# Substitutions in a minibinder for a phage tail assembly protein

The target is a phage tail assembly protein from Burkholderiales.

Target sequence: MIVTLSKPISAHGEETQELDLRDPTAKDVMELGYPYLVVQSDDGQGVELRPKVVARYVVRLAKIPMSSVEQLAIADLSTLQAHVMGFFGQDAATVGA

Starting binder sequence: SNFMEKVFKATLAPGDYIQVRIIQEDGRPEVFAELKVKGIIRRYKFTGFGPIPEEDAKEVAEGLAKFVLKINGLNVPFELVEQ

Predicted complex (target, then binder):
Amino acid sequence: MIVTLSKPISAHGEETQELDLRDPTAKDVMELGYPYLVVQSDDGQGVELRPKVVARYVVRLAKIPMSSVEQLAIADLSTLQAHVMGFFGQDAATVGA
Amino acid sequence: SNFMEKVFKATLAPGDYIQVRIIQEDGRPEVFAELKVKGIIRRYKFTGFGPIPEEDAKEVAEGLAKFVLKINGLNVPFELVEQ
């Protein structure tokens, strides 16, 4: 999955404005945990995103160092949080594997 | 001080939809999703986002809609339309 950033960052000695995110694996989840918590709410289910965990997923999935993730605009981190969340949950395509 | 409210909705089938609402004041977003399938409404409140630029609001809504559909066992194409 290609995510376009609002501003470039430096990764591996090169400037980039695109991140290519691979799908997470079971190993990633075992090591990093889920990027969210499910909590009770009076008007539905509460879902609290964990930006610190999302940053660690970006390191793994985009194959960039944490020092590159630290260069992200805050707005780009919000967009990446939504993309990382989109990898999670259960669907019919993944249950039978 | 800045205020944004964006609502995105996709029709999944007649009477069924996924909707995402983003409300942001002073860079503090609150994001809500509503899924209606076969007369049953499920609601979600997402917290923990930093500021969401207006130009990225649809992209954020798409990621969260994917999540809500997946946790409900739905793998259907959808197209969000701003309301």
């Amino acid at each position: 999955m290609i995510v376009t950033l609002s501003k470039p960052i430096s990764a591996h000695g090169e400037e980039t404005q695109e991140l290519d995110l691979r799908d997470p694996t079971a190993k990633d989840v075992m090591e990093l945990g889920y990027p969210y918590l499910v909590v009770q709410s009076d008007d539905g289910q509460g879902v609290e995103l964990r930006p610190k965990v999302v940053a660690r997923y970006v390191v793994r999935l985009a194959k960039i160092p944490m020092s590159s993730v630290e260069q992200l605009a805050i707005a780009d981190l919000s967009t990446l949080q939504a993309h990382v969340m989109g990898f999670f949950g259960q669907d019919a395509a993944t249950v039978g594997a | 001080s800045n205020f944004m409210e964006k609502v995105f909705k996709a029709t999944l089938a007649p009477g069924d939809y996924i909707q995402v609402r983003i409300i942001q004041e002073d860079g503090r977003p609150e994001v809500f999703a509503e899924l209606k399938v076969k007369g049953i409404i499920r609601r979600y409140k997402f917290t923990g986002f930093g500021p969401i630029p207006e130009e990225d609001a649809k992209e954020v809504a798409e990621g969260l809609a994917k999540f809500v559909l997946k946790i409900n066992g739905l793998n259907v194409p959808f197209e969000l339309v701003e309301q």

All structures here are modeled, and every effect on binding is an estimate that no experiment has tested.

## G63D

Problem: Is G63D a gain or a loss for predicted binding, compared with the starting baseline?

Solution: Seemingly a loss. G63, in the binder's first helix, only grazes target A82, M85 and G86. Aspartate rests against target A82 and H83 and hydrogen-bonds to H83, but confining a charge there may cost more than the bond returns.

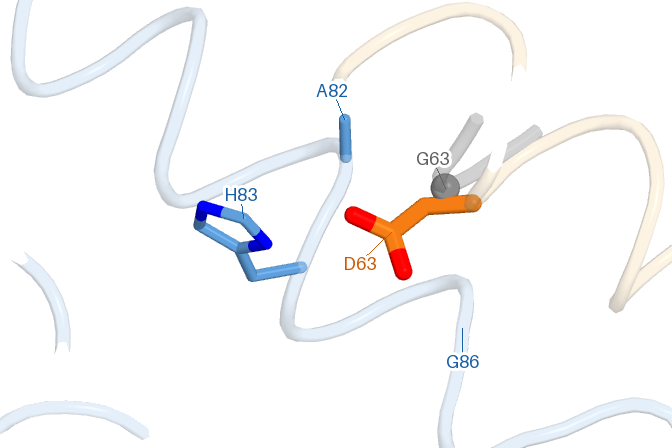
G63D beside target A82, H83 and G86, with the old residue gray, the new one orange and the target's residues blue. Dashes in these pictures mark polar contacts in a single prediction; the text follows the consensus of the predictions, so the two can differ.

## G48W/F49L

Problem: Is predicted binding gained or reduced with G48W/F49L?

Solution: Greatly reduced. In this binder loop, G48's backbone hydrogen-bonds to target Q81, while F49 lies against target L49, S78, Q81 and A82. Both replacements contact only target L49. Losing glycine's flexibility, the broad ring or both could be responsible.

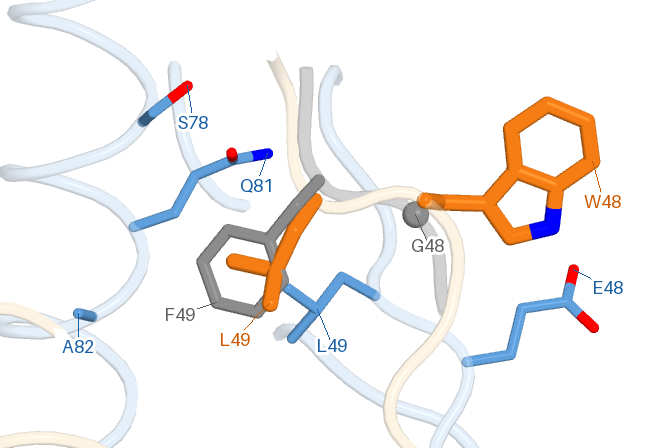
G48W/F49L with target E48, L49, S78, Q81 and A82.

## P51Y/E59H

Problem: Might P51Y/E59H make this a weaker binder?

Solution: Yes, weaker in the prediction. Binder loop position 51 keeps its backbone hydrogen bond to target S78 but loses proline's contact with target I74. In the helix, histidine gives up E59's packing against target T79 and H83 and its hydrogen bond to H83. Either loss could matter.

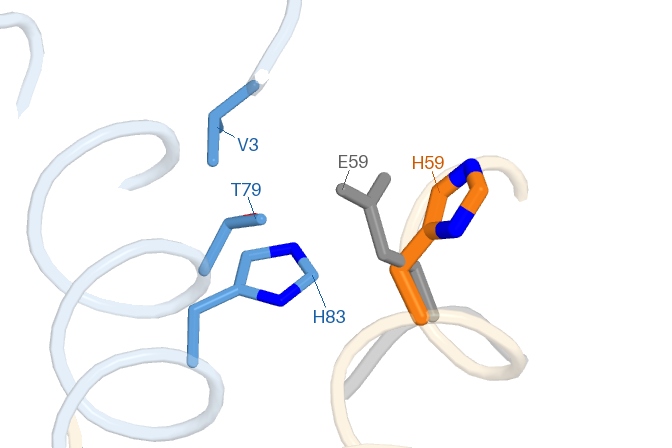
E59H with target V3, T79 and H83.

## V60I

Problem: Would you call V60I a gain or a loss for binding?

Solution: Seemingly neither; the prediction is a wash. Binder V60 touches target A82, and isoleucine also reaches S78 and T79. Binder P51 loses its hydrogen bond to target S78, perhaps offsetting the extra packing. The baseline keeps valine.

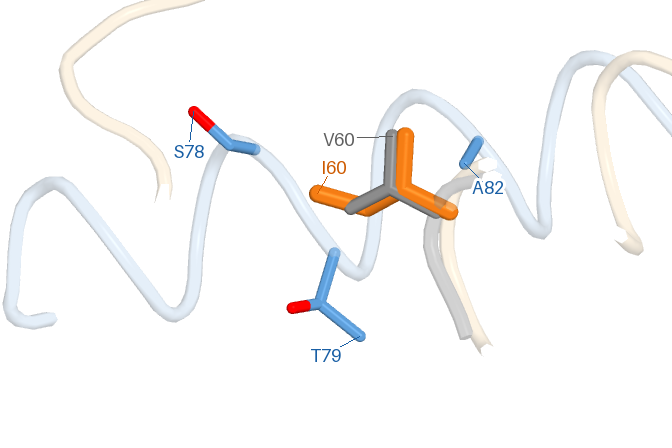
V60I with target S78, T79 and A82.

## G63N

Problem: Is binding gained or reduced with G63N?

Solution: Gained, by prediction. Asparagine settles against target A82 and H83, where glycine offers little, although binder E59 loses contact with target T79. Since the similarly sized aspartate fares worse, neutrality may be what makes this packing worthwhile. This variant becomes the baseline.

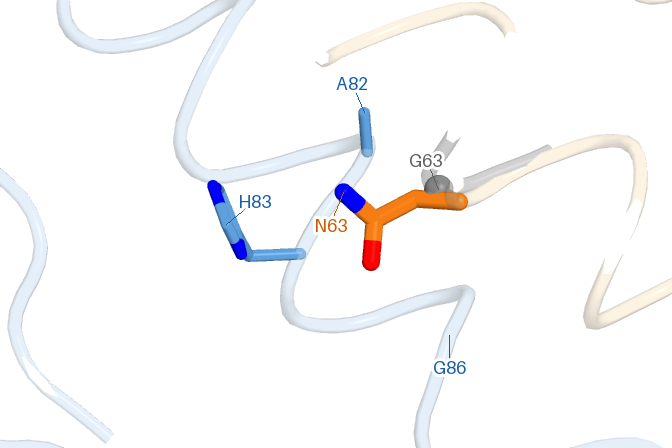
G63N with target A82, H83 and G86.

## R43I/D56N

Problem: Could you tell me whether R43I/D56N weakens the binder?

Solution: Not weaker, just equivalent, as modeled. Position 43, on the binder's fourth strand, pairs with target Q45 through backbone atoms, which isoleucine also supplies. In the helix, N56 preserves aspartate's hydrogen bond to target T79. Neither substitution is kept.

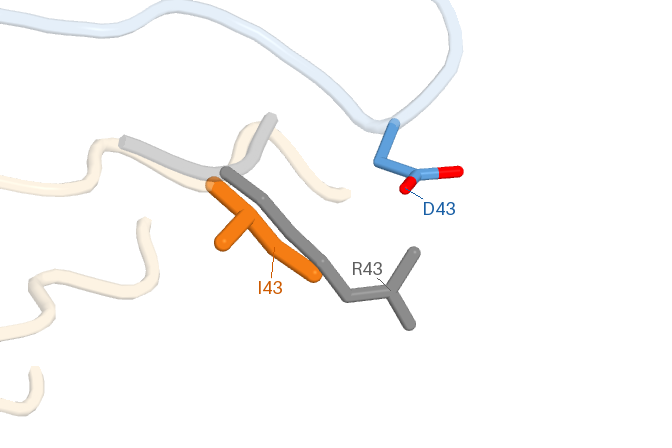
R43I with target D43.

## G50H

Problem: In your view, is G50H a gain or a loss for binding?

Solution: A predicted loss. Histidine retains the binder loop's backbone hydrogen bond to target S78, adds one to Q81 and touches L77 and Q81. However, binder F46 loses contact with target L49, suggesting that the added bulk disturbs the neighboring strand.

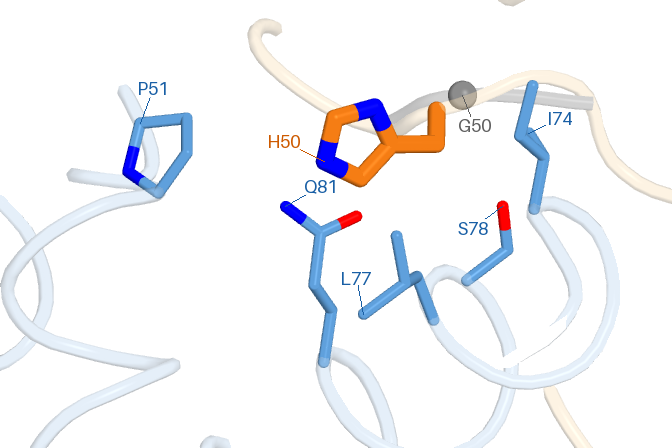
G50H with target P51, I74, L77, S78 and Q81.

## E59N

Problem: Does computed binding rise or fall with E59N?

Solution: It falls. Binder E59 both hydrogen-bonds to target H83 and lies against it, whereas asparagine keeps only the bond. Glutamate's length, and possibly its charge, seems to suit the histidine better.

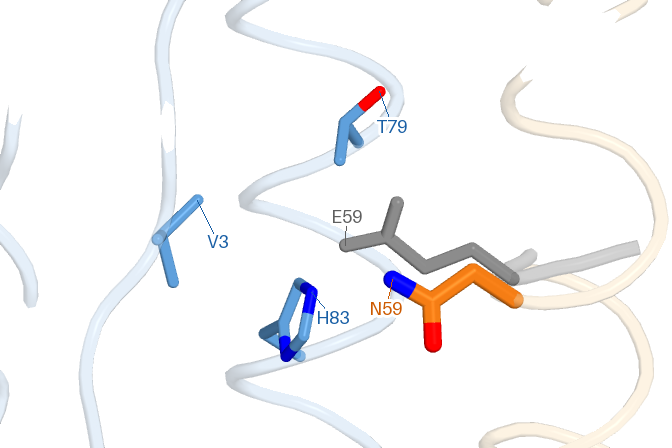
E59N with target V3, T79 and H83.

## P53L/N63G

Problem: Would P53L/N63G leave us with a weaker binder?

Solution: Not weaker; predicted stronger, in fact. Leucine, like proline, touches target A75 from the binder loop. Restoring G63 gives up packing against target A82 and H83, while binder E59 regains target T79.

This variant becomes the baseline. It differs from the start only by P53L, so leucine accounts for the advantage over that design, though the contacts do not show why.

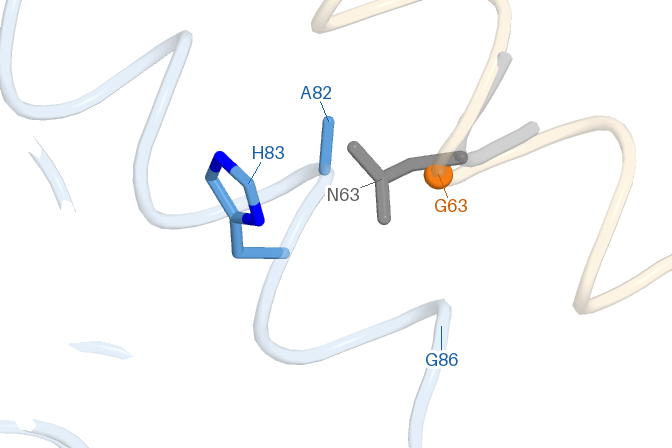
N63G with target A82, H83 and G86.

## F67L

Problem: Would you judge F67L a gain or a loss for binding?

Solution: A large predicted loss. From the binder helix, F67 spans target Y36, V47, M85, F88 and G89. Leucine misses V47 and G89, and binder G48 and F49 lose their hold on target Q81. This largely hydrophobic site appears to need the bigger ring.

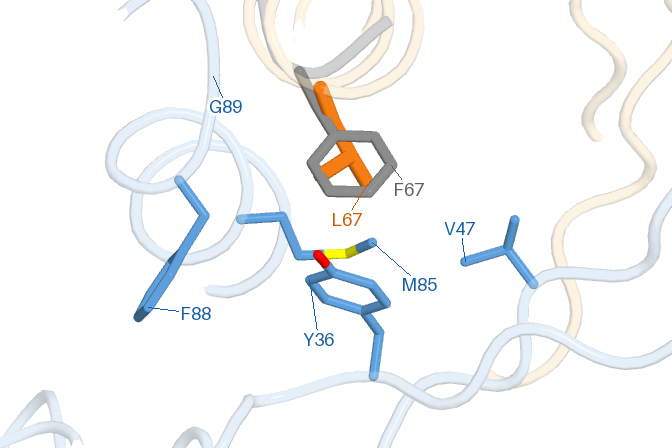
F67L with target Y36, V47, M85, F88 and G89.

## L53Y/G63F

Problem: Is modeled binding gained or reduced with L53Y/G63F?

Solution: Reduced. Tyrosine keeps leucine's contact with target A75 and adds packing and a hydrogen bond at S6. Phenylalanine presses against target M1, A82 and H83, where glycine makes little contact. Crowding is possible, but the added contacts do not explain the decline.

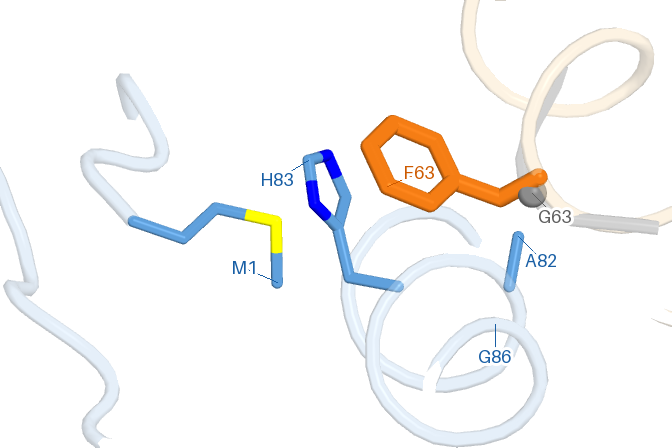
G63F with target M1, A82, H83 and G86.

## Y44S

Problem: Might Y44S weaken the binder's hold on the target?

Solution: No, predicted binding is equivalent. Serine loses most of Y44's contact with target Q45, and binder F67 loses target V47. A new salt bridge between binder R43 and target D43 may compensate. The baseline stands.

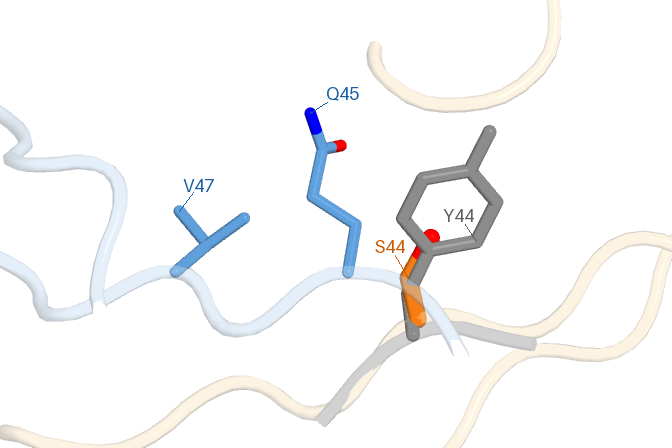
Y44S with target Q45 and V47.

## G63H

Problem: Is G63H a gain or a loss for predicted binding, do you think?

Solution: Seemingly a loss. Unlike glycine, histidine leans on target A82 and H83 and hydrogen-bonds to H83, while binder E59 loses target T79. The favorable asparagine packs similarly and also costs that contact, so histidine's larger ring may be the difficulty.

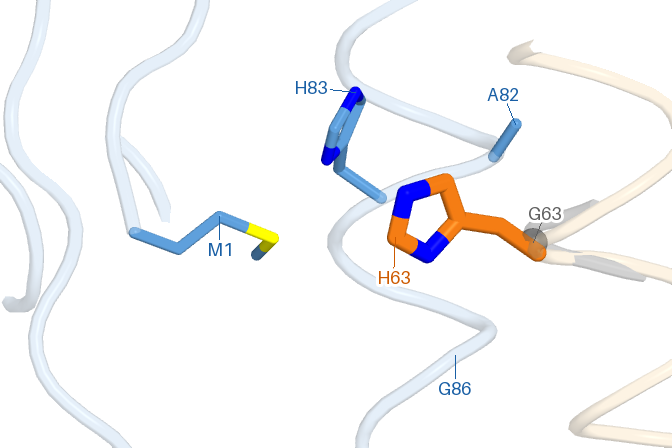
G63H with target M1, A82, H83 and G86.

## Y44F

Problem: Is binding gained or reduced with Y44F?

Solution: Neither; the prediction is essentially unchanged. Either ring on the binder strand rests against target Q45, so the hydroxyl seems dispensable. Together with the serine variant, this suggests a tolerant position. Y44 stays.

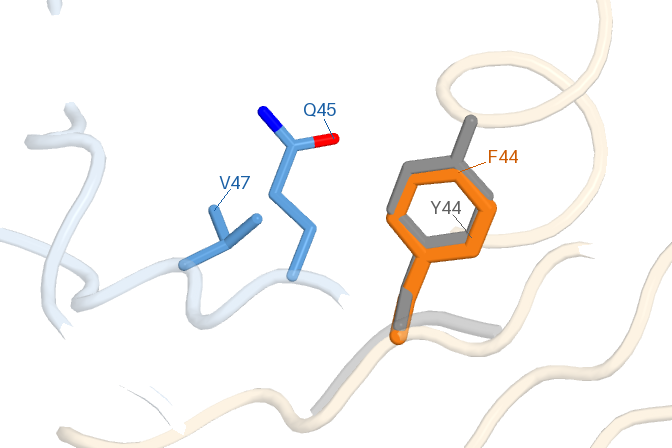
Y44F with target Q45 and V47.

## G73I

Problem: I wonder, does G73I make a weaker binder?

Solution: Yes, far weaker by prediction. G73, in the loop after the binder helix, just brushes target D91. The variant cannot be placed reliably on the target, so its contacts are unknown. The loop may need a backbone shape that glycine adopts more easily than isoleucine.

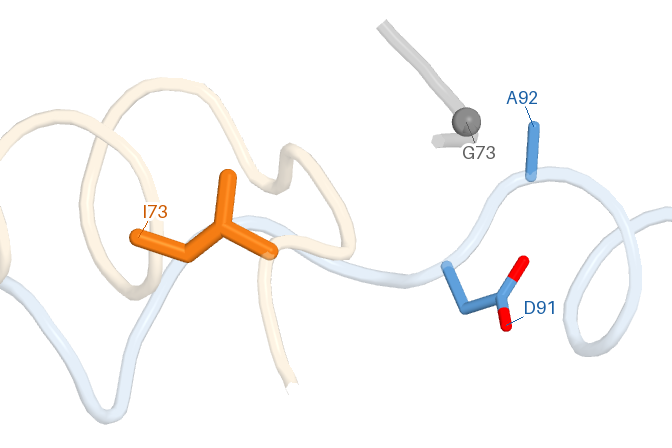
G73I laid onto the baseline's pose, with target D91 and A92.

## F46Y/L53F

Problem: Would you count F46Y/L53F as a gain or a loss for binding?

Solution: A large computed loss. Binder strand residue F46 contacts target V47, L49 and M85, but tyrosine retains only V47. Binder F53 keeps leucine's contact with target A75 and adds S6. A hydroxyl may suit the nonpolar patch poorly, though neither substitution is tested alone.

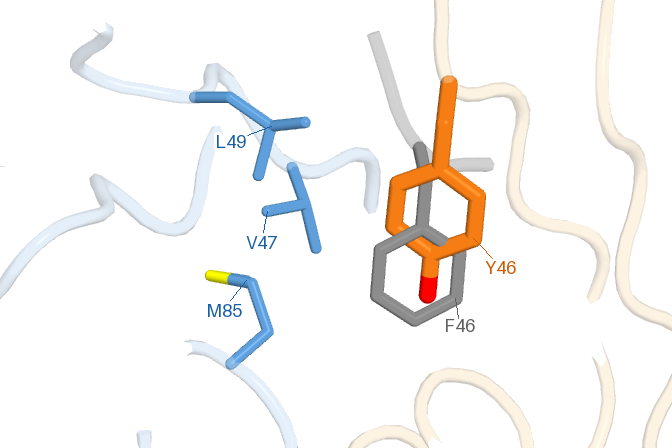
F46Y with target V47, L49 and M85.

## F49Y/V60A

Problem: Is expected binding gained or reduced with F49Y/V60A?

Solution: Sharply reduced. Binder F49 and V60 both sit against target A82. Tyrosine keeps the ring's other contacts but trades this one for a hydrogen bond to A82's backbone, and alanine scarcely reaches it. Together they probably loosen the nonpolar packing around the target helix.

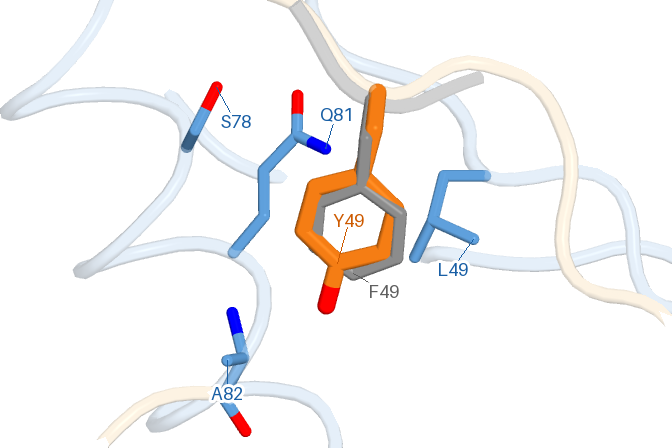
F49Y with target L49, S78, Q81 and A82.

## V60S/K70Y

Problem: Could V60S/K70Y make this a weaker binder?

Solution: Yes, much weaker as modeled. Serine loses most of valine's contact with target A82. Tyrosine keeps target G89 and adds F88, but forfeits K70's hydrogen bond to the target G86 backbone. Binder F67 also loses target F88 and G89. Either substitution could be to blame.

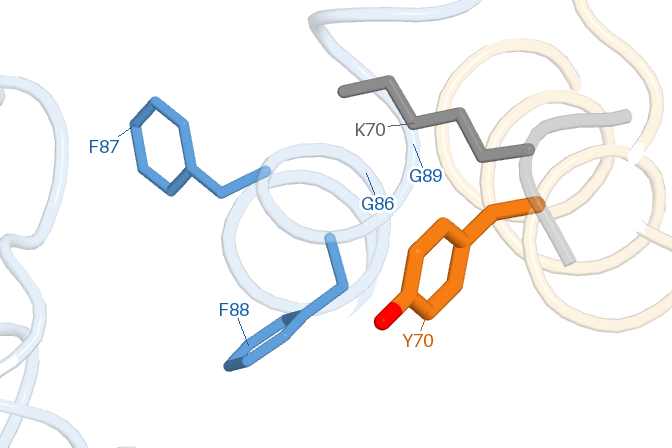
K70Y with target G86, F87, F88 and G89.

## D56K/I71F

Problem: In your view, is D56K/I71F a gain or a loss for binding?

Solution: A predicted gain. Binder D56 hydrogen-bonds to target T79 but sits near the similarly negative D76. Lysine removes that pairing of like charges and bonds to the target T4 backbone instead. Farther along the binder helix, I71 touches only target G89, whereas phenylalanine also reaches V38, A93 and T94. Less repulsion, broader packing or both may help, and this variant becomes the baseline.

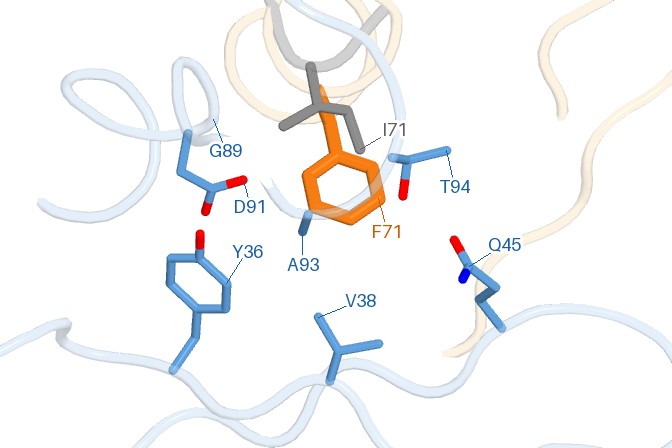
I71F with target residues including V38, G89, A93 and T94.

## What the target wants from a binder

The best design carries P53L/D56K/I71F and is predicted to bind far better than the start.

Final binder sequence: SNFMEKVFKATLAPGDYIQVRIIQEDGRPEVFAELKVKGIIRRYKFTGFGPILEEKAKEVAEGLAKFVLKFNGLNVPFELVEQ

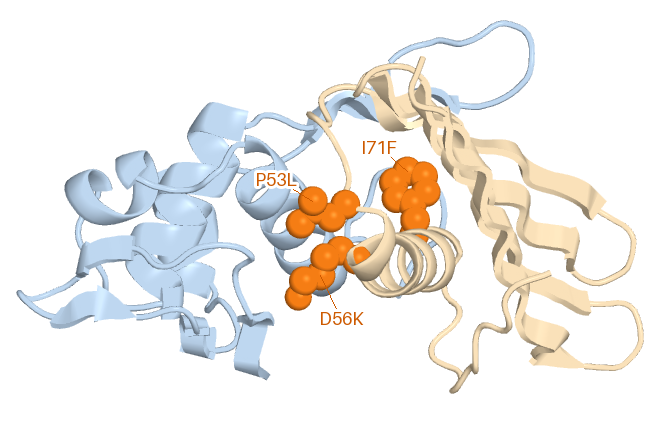
The final complex, with the target pale blue, the binder pale orange and side chains that differ from the start as orange spheres.

The predictions favor a binder strand whose positions 43, 45 and 47 pair with the backbone of target Q45, V47 and L49, while the side chains at 43 and 44 have some freedom. They also favor phenylalanine at binder positions 46, 49 and 67, against the largely nonpolar surface of the target's strand and helix. The evidence is clearest for F67, the only one of these changed alone.

In the binder's loops, the favored design has glycine at 48, 50 and 73, proline at 51 and leucine at 53. Its helix offers glutamate at 59 to target H83, valine or equally isoleucine at 60 to target A82, and lysine at 70 to the target G86 backbone. Binder K56 and F71 are supported as a pair, and position 63 suits glycine or asparagine.

The predictions discourage shrinking binder F67, shortening E59, adding bulk at 50 or 73, and placing aspartate or a ring at 63. Paired substitutions also caution against hydroxyls on the rings at 46 and 49 and a smaller residue at 60. Extra contacts alone do not ensure better predicted binding.